# Nanobody design against an HTH gntR-type domain-containing protein

The target is an HTH gntR-type domain-containing protein.

Target sequence: MYIEIDETSRVPVYLQLANQMIHHIAEGNVVPYDQLPSGRAFAKSLQINMHTVNKAYHYLEEKQLILVQPKSGAIIHPDALKAATKVEREDLISRLKPIIDEAKCKQLDVADLLKLIEKGEG

Starting nanobody, numbered sequentially along the chain: QVQLVETGGGLVQAGGSLRLSCAASGRTISDLNLAWFRQAPGTEREFVALISADGFIVYADSVKGRFVISRDNDKNMAYLQMNSLKSEDTAIYYCGAVDSEGGLVVSRILRGGYWGQGTQVTVSS

A model of the two together, with the target as the first chain:
Amino acid sequence: MYIEIDETSRVPVYLQLANQMIHHIAEGNVVPYDQLPSGRAFAKSLQINMHTVNKAYHYLEEKQLILVQPKSGAIIHPDALKAATKVEREDLISRLKPIIDEAKCKQLDVADLLKLIEKGEG
Amino acid sequence: QVQLVETGGGLVQAGGSLRLSCAASGRTISDLNLAWFRQAPGTEREFVALISADGFIVYADSVKGRFVISRDNDKNMAYLQMNSLKSEDTAIYYCGAVDSEGGLVVSRILRGGYWGQGTQVTVSS
């Protein structure tokens, strides 16, 4: 699983890691029940501190995208690719609305932005 | 190069038990992560259980508490003990394997693992 960290970015490192892991799940590069590296092993591989990896794993666990098992680390959650619940859908919409409104303020065509994102431009 | 052959399938009444075996040749299974998958007609292949080379075990939610995966490295065999069988367990069961290096066992088997030919399990009511 390929991860790139930019320590000069305004985006916190734990969120950069979490967002790239979400991308890999969304693209099918990892699937439900896949075992993730331990927080220590992943921190060593990425040359970041273990607290940052643990924070990213906690973020993903709260979204039910991973499941942390006692003494055996984390797996991709069995339900990670199931249809969104009403609550999950509403949460995603509420988080998108401010971004869409800002795009409108800047006179960006939201439909064109979505097409660019789907083509992998970003 | 690994060849996998599944045996032990058959017809069984609901509530019954079966034990599937996966015989490996060409390599020792001590270097392999092993998993069972199943496929019912008109569905995609579904993960059932895995056992890694270092003994990490995962079960699909639908079989947890009823199925037991195991391996016998001396006999070069993997097993799936299936108890309390239900009609929805009816499927072709496949043994899959991938090198022990790294995680992501399920996705790696699906992308390019070693596979057996499958064995039919039919659960009648």

All structures and binding effects described here are computed predictions, not measurements.

Round 1. With R111Y, in the nanobody's CDR3, predicted binding improves. The arginine hydrogen-bonds to the backbone of target N29. The tyrosine bonds to the backbone of neighboring G28 instead and rests against target G28 and V31, while nanobody L110 also comes into contact with V31. A ring tipped with a hydroxyl plausibly suits this loop because it offers both a hydrogen bond and a broad packing surface. This design becomes the template, the best so far and the base for further changes.

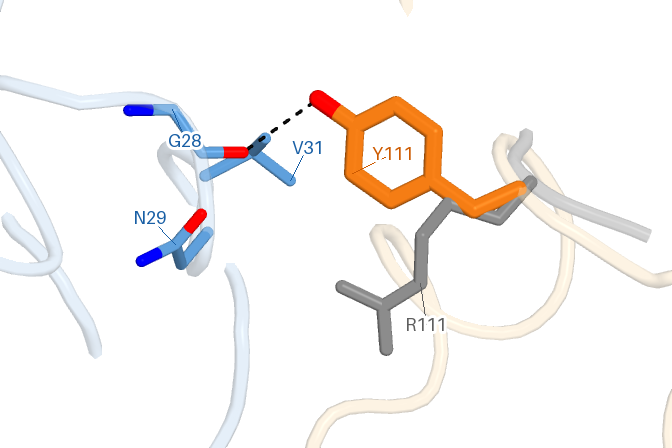
R111Y beside target G28, N29 and V31, with the old side chain in gray, the new one in orange and target residues in blue. In every panel, a dashed line is a polar contact in that particular model; a bond that most other predictions lack is treated as absent in the text.

Round 2. With V105T, also in CDR3, modelled binding comes out about equal to the template's. Valine and threonine are similar in shape, and both hydrogen-bond to target D34 through their backbone. The added hydroxyl finds no partner on the target, which may explain the lack of effect. The template keeps V105.

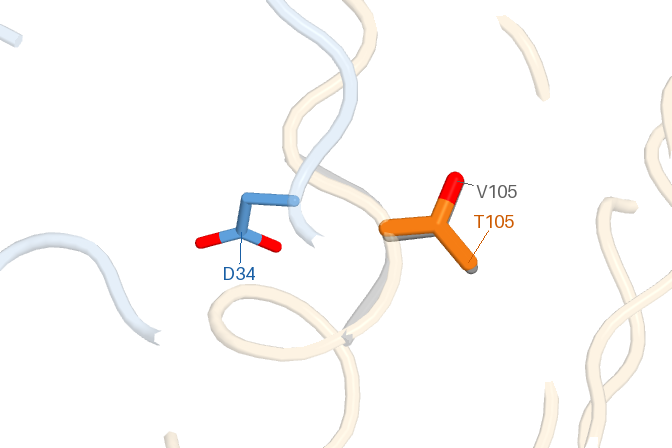
V105T next to target D34.

Round 3. The CDR2 change F56Y retains the template's predicted affinity. Either ring lies against target Q35 and S72, and tyrosine adds a hydrogen bond to Q35. Such a bond can be worth little when water would satisfy the same groups just as well. F56 stays.

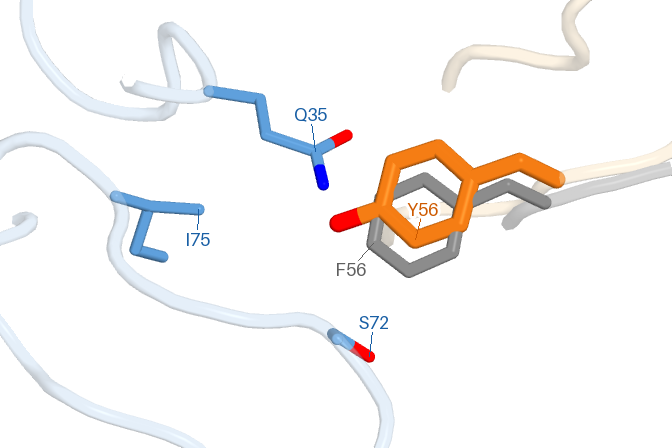
F56Y with target Q35, S72 and I75.

Round 4. Under G103Y, in CDR3, binding to the target is predicted to be far worse. The glycine only grazes target Q35, and the tyrosine variant has no reliable pose from which to read new contacts. One possibility is that the loop, with its present neighbors, cannot accommodate a large ring or the loss of glycine's flexibility. The change is dropped.

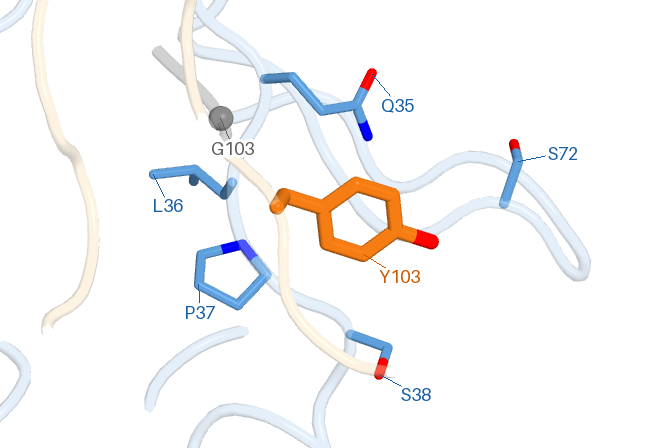
G103Y among target Q35, L36, P37, S38 and S72.

Round 5. With S107P, in CDR3, computed binding weakens sharply. The serine touches target V31 and holds target D34 with two hydrogen bonds, one from its backbone and one from its side chain. The proline variant cannot be placed with confidence. Proline has neither a backbone NH nor a hydroxyl, so it probably forfeits both bonds to the aspartate. S107 stays.

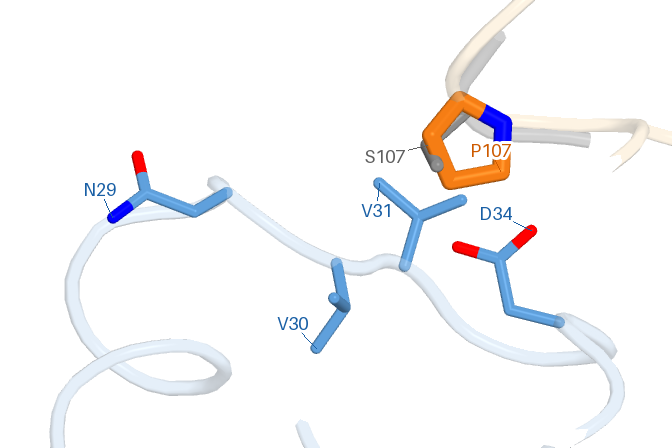
S107P, overlaid on the template's pose, near target N29, V30, V31 and D34.

Round 6. With V105K, predicted binding comes out far weaker than the template's. A lysine near target D34 might look like a chance for a salt bridge, but the valine's bond to D34 comes from its backbone, and the lysine variant finds no dependable pose. Since threonine is tolerated, this stretch of CDR3 may need a compact, branched residue to keep its backbone in position. The template is unchanged.

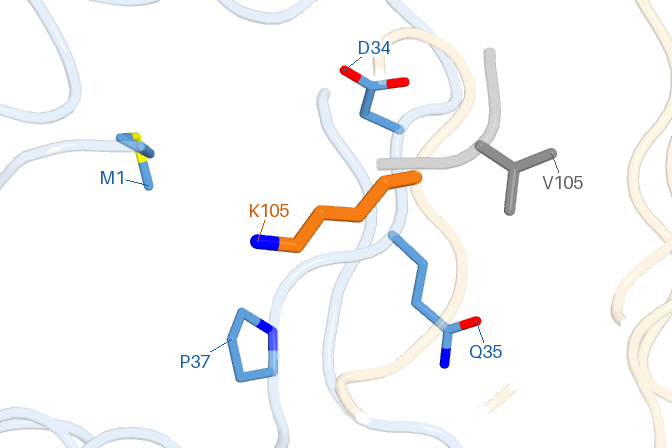
V105K with target M1, D34, Q35 and P37.

Round 7. Combining F56W and V58N in CDR2 with L104P and V106Y in CDR3 greatly diminishes predicted affinity. In the template, F56 lies against target Q35 and S72, and V58 against Y33. L104 contacts target V30 and D34 and pairs backbone to backbone with Q35, while V106 sits on V31 and Y33 and bonds through its backbone to D34. The variant's pose is uncertain. Proline could disrupt the backbone pairing, the larger rings could crowd the interface, and asparagine is a less oily partner for Y33, but no single change can be blamed. None is kept.

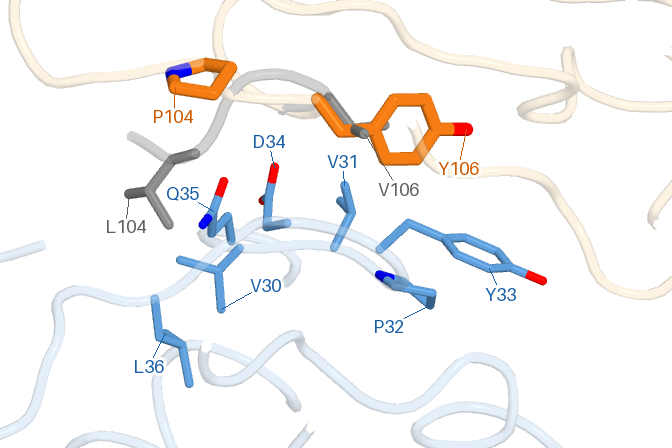
V106Y and L104P, overlaid on the template's pose, along target V30, V31, P32, Y33, D34, Q35 and L36.

Round 8. Under T28A and N33D in CDR1, together with G103Y and L104G in CDR3, modelled binding is better. Neither CDR1 position makes lasting contact with the target, before or after. Y103 now packs against target L36 and P37, where glycine only brushed Q35. G104 gives up the leucine's contacts with target V30 and D34 but preserves the backbone pairing with Q35. Elsewhere, nanobody F56 and V58 both reach target I75, and L110 loses touch with V31. G103Y alone fared very poorly in round 4, so its effect depends on the accompanying changes. A glycine next door may supply the room or flexibility the ring needs, though no variant isolates that pair. All four changes enter the template.

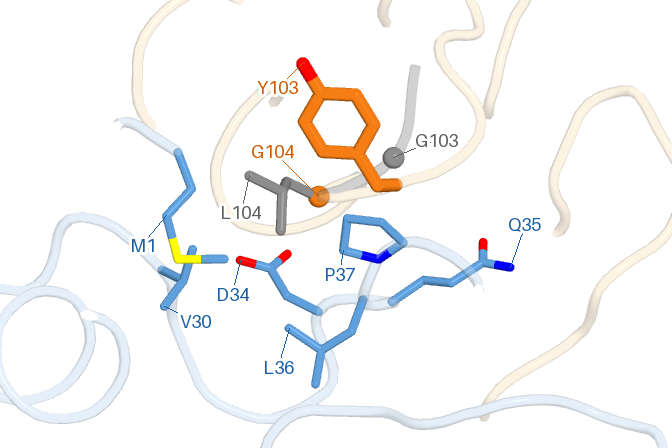
L104G and G103Y with target M1, V30, D34, Q35, L36 and P37.

Round 9. With Y111I, predicted binding weakens. The tyrosine in the current template hydrogen-bonds to the backbone of target G28, whereas isoleucine makes no consistent contact. It is shorter and has no polar tip, suggesting that hydrophobic character alone is not enough here. Y111 stays.

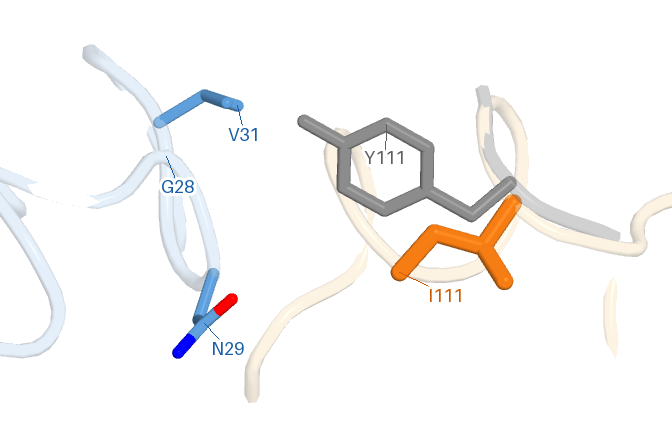
Y111I beside target G28, N29 and V31.

Round 10. With the CDR3 changes G102D, Y103S, V106P and Y111F, computed binding comes out far weaker than the template's. Beforehand, G102 skims target Q35 and L36, Y103 covers L36 and P37, V106 engages V31, Y33 and D34, and Y111 bonds to the G28 backbone. No trustworthy pose emerges afterward. The set removes a packing ring at 103, a backbone NH at 106 and a hydroxyl at 111, and adds a charge at 102. Any of these could contribute, and all four are discarded.

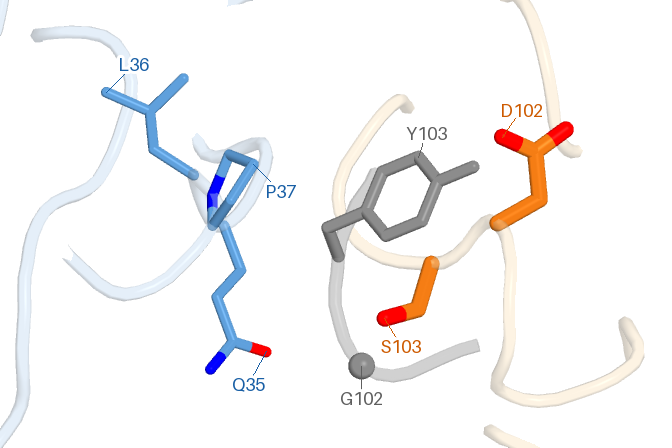
Y103S and G102D, overlaid on the template's pose, near target Q35, L36 and P37.

Round 11. Restoring the original arginine with Y111R leaves predicted affinity about where it is. The hydrogen bond shifts from the backbone of target G28 back to that of N29. Tyrosine's advantage in round 1 came with extra packing by Y111 and L110, which the current template no longer shows, and that may be why the two now tie. Taken with the isoleucine result, this points to a long side chain that can hydrogen-bond to the target's backbone. The template keeps Y111.

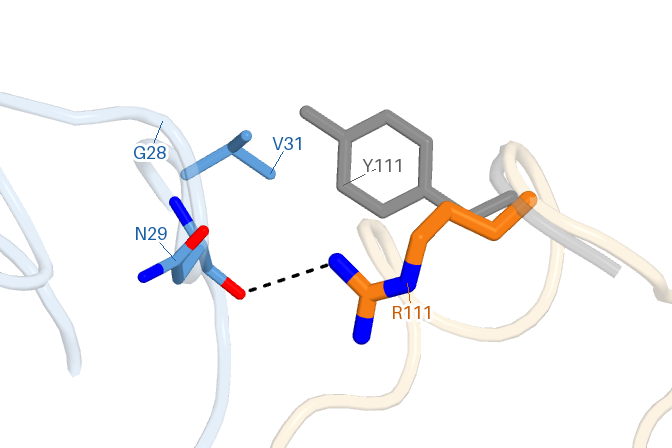
Y111R beside target G28, N29 and V31.

Round 12. Under V106S, binding is expected to be far worse. Serine preserves the backbone hydrogen bond to target D34 but loses the valine's packing against V31 and Y33. Nanobody Y103 gains a hydrogen bond to the backbone of target M1, and framework D61 is no longer close to the like-charged target D79, yet these do not compensate. The hydrophobic contact at 106 therefore appears central to the interface. V106 stays.

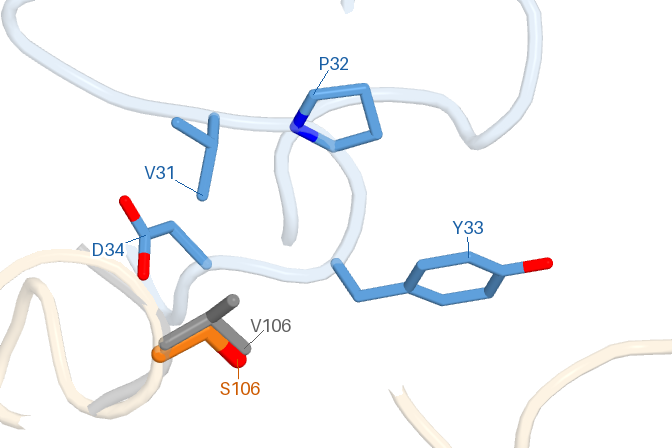
V106S with target V31, P32, Y33 and D34.

Round 13. With V105T, now on the template from round 8, predicted binding improves. In this setting the valine makes only marginal contact with target D34, and threonine restores the backbone hydrogen bond. Nanobody V106 adds packing against D34, Y103 bonds to the backbone of target M1, and D61 is no longer near target D79. The hydroxyl itself still has no evident target partner, so the benefit may come from how the loop settles. In round 2 valine already made the D34 bond, which could explain why the same change was neutral then. T105 joins the template.

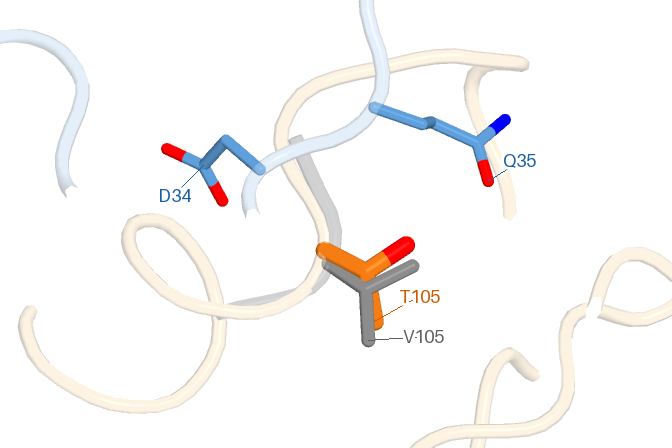
V105T next to target D34 and Q35.

Round 14. With V58L, in CDR2, modelled binding comes out about equal to the template's. Leucine packs against target Y33 and I75 just as valine does, so this spot seems to accept either aliphatic side chain. Three other contacts disappear without a clear cost: nanobody F56 with target I75, Y103 with M1, and V106's packing on D34. The template keeps V58.

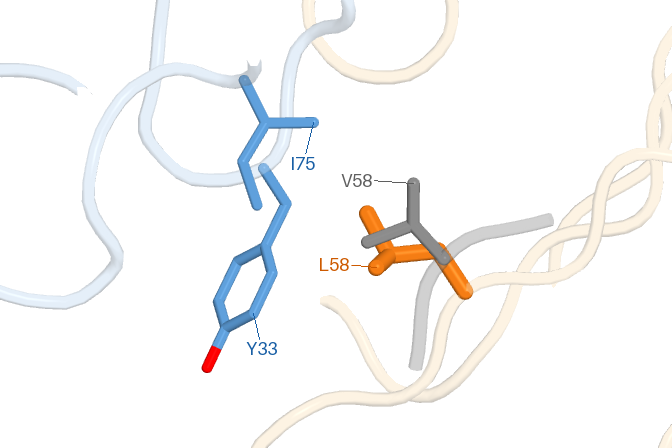
V58L with target Y33 and I75.

Round 15. The change S107K greatly diminishes predicted affinity. Serine's contact with target V31 and its two bonds to D34 give way to a variant with no reliable pose. Lysine keeps a backbone NH and complements the aspartate's charge, but it is probably too long to reproduce serine's close fit. Together with the proline result, this suggests a need for a small hydrogen-bond donor. S107 stays.

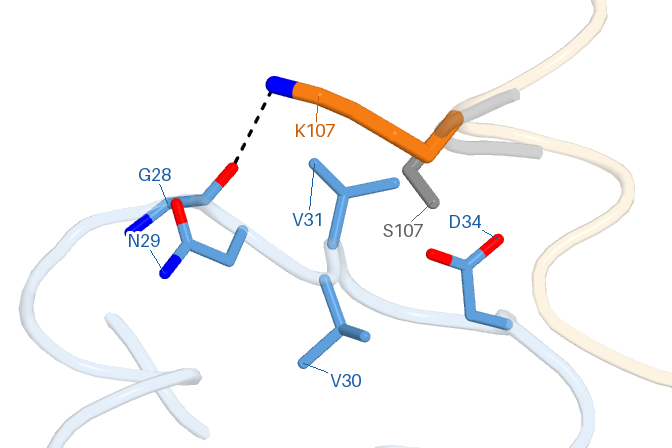
S107K, shown with target G28, N29, V30, V31 and D34.

The best design overall comes from round 13 and carries T28A, N33D, G103Y, L104G, V105T and R111Y. It is predicted to bind far better than the starting nanobody, with a confidently modelled interface.

Final sequence: QVQLVETGGGLVQAGGSLRLSCAASGRAISDLDLAWFRQAPGTEREFVALISADGFIVYADSVKGRFVISRDNDKNMAYLQMNSLKSEDTAIYYCGAVDSEGYGTVSRILYGGYWGQGTQVTVSS

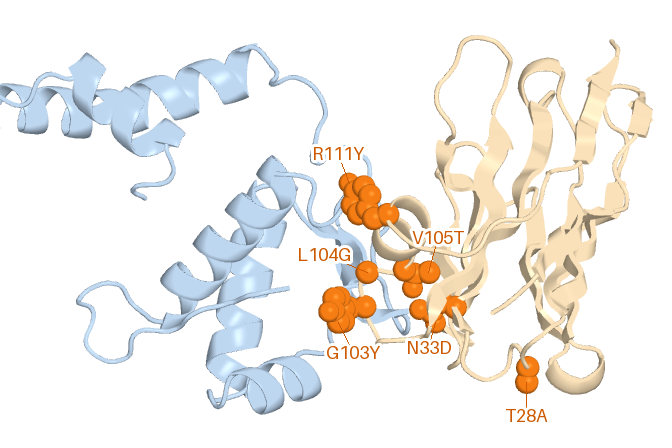
The final complex, with the target in pale blue, the nanobody in pale orange and side chains that differ from the start as orange spheres.

The predictions favor a CDR3 that lies closely along the target's loop from G28 to P37. Target D34 is the hub, bonded by the backbones of nanobody residues 105 to 107 and the side chain of S107, while the backbone of 104 pairs with target Q35. The preferred side chains are a compact threonine at 105, a hydrophobic valine at 106 against target V31 and Y33, and a small polar serine at 107. Tyrosine at 103 covers target L36 and P37, but is favored only in the combination that includes glycine at 104. Position 111 suits tyrosine or arginine, either of which can reach the target backbone at G28 or N29.

Outside CDR3, the models favor an aromatic ring at 56 against target Q35 and S72, and an aliphatic residue at 58 against Y33 and I75. Framework F47 and D61 also contact target Y33, though neither was varied. The predictions argue against lysine at 105 or 107 despite the nearby aspartate, serine at 106, isoleucine at 111, and proline where the CDR3 backbone bonds to the target, although only at 107 was proline tested alone.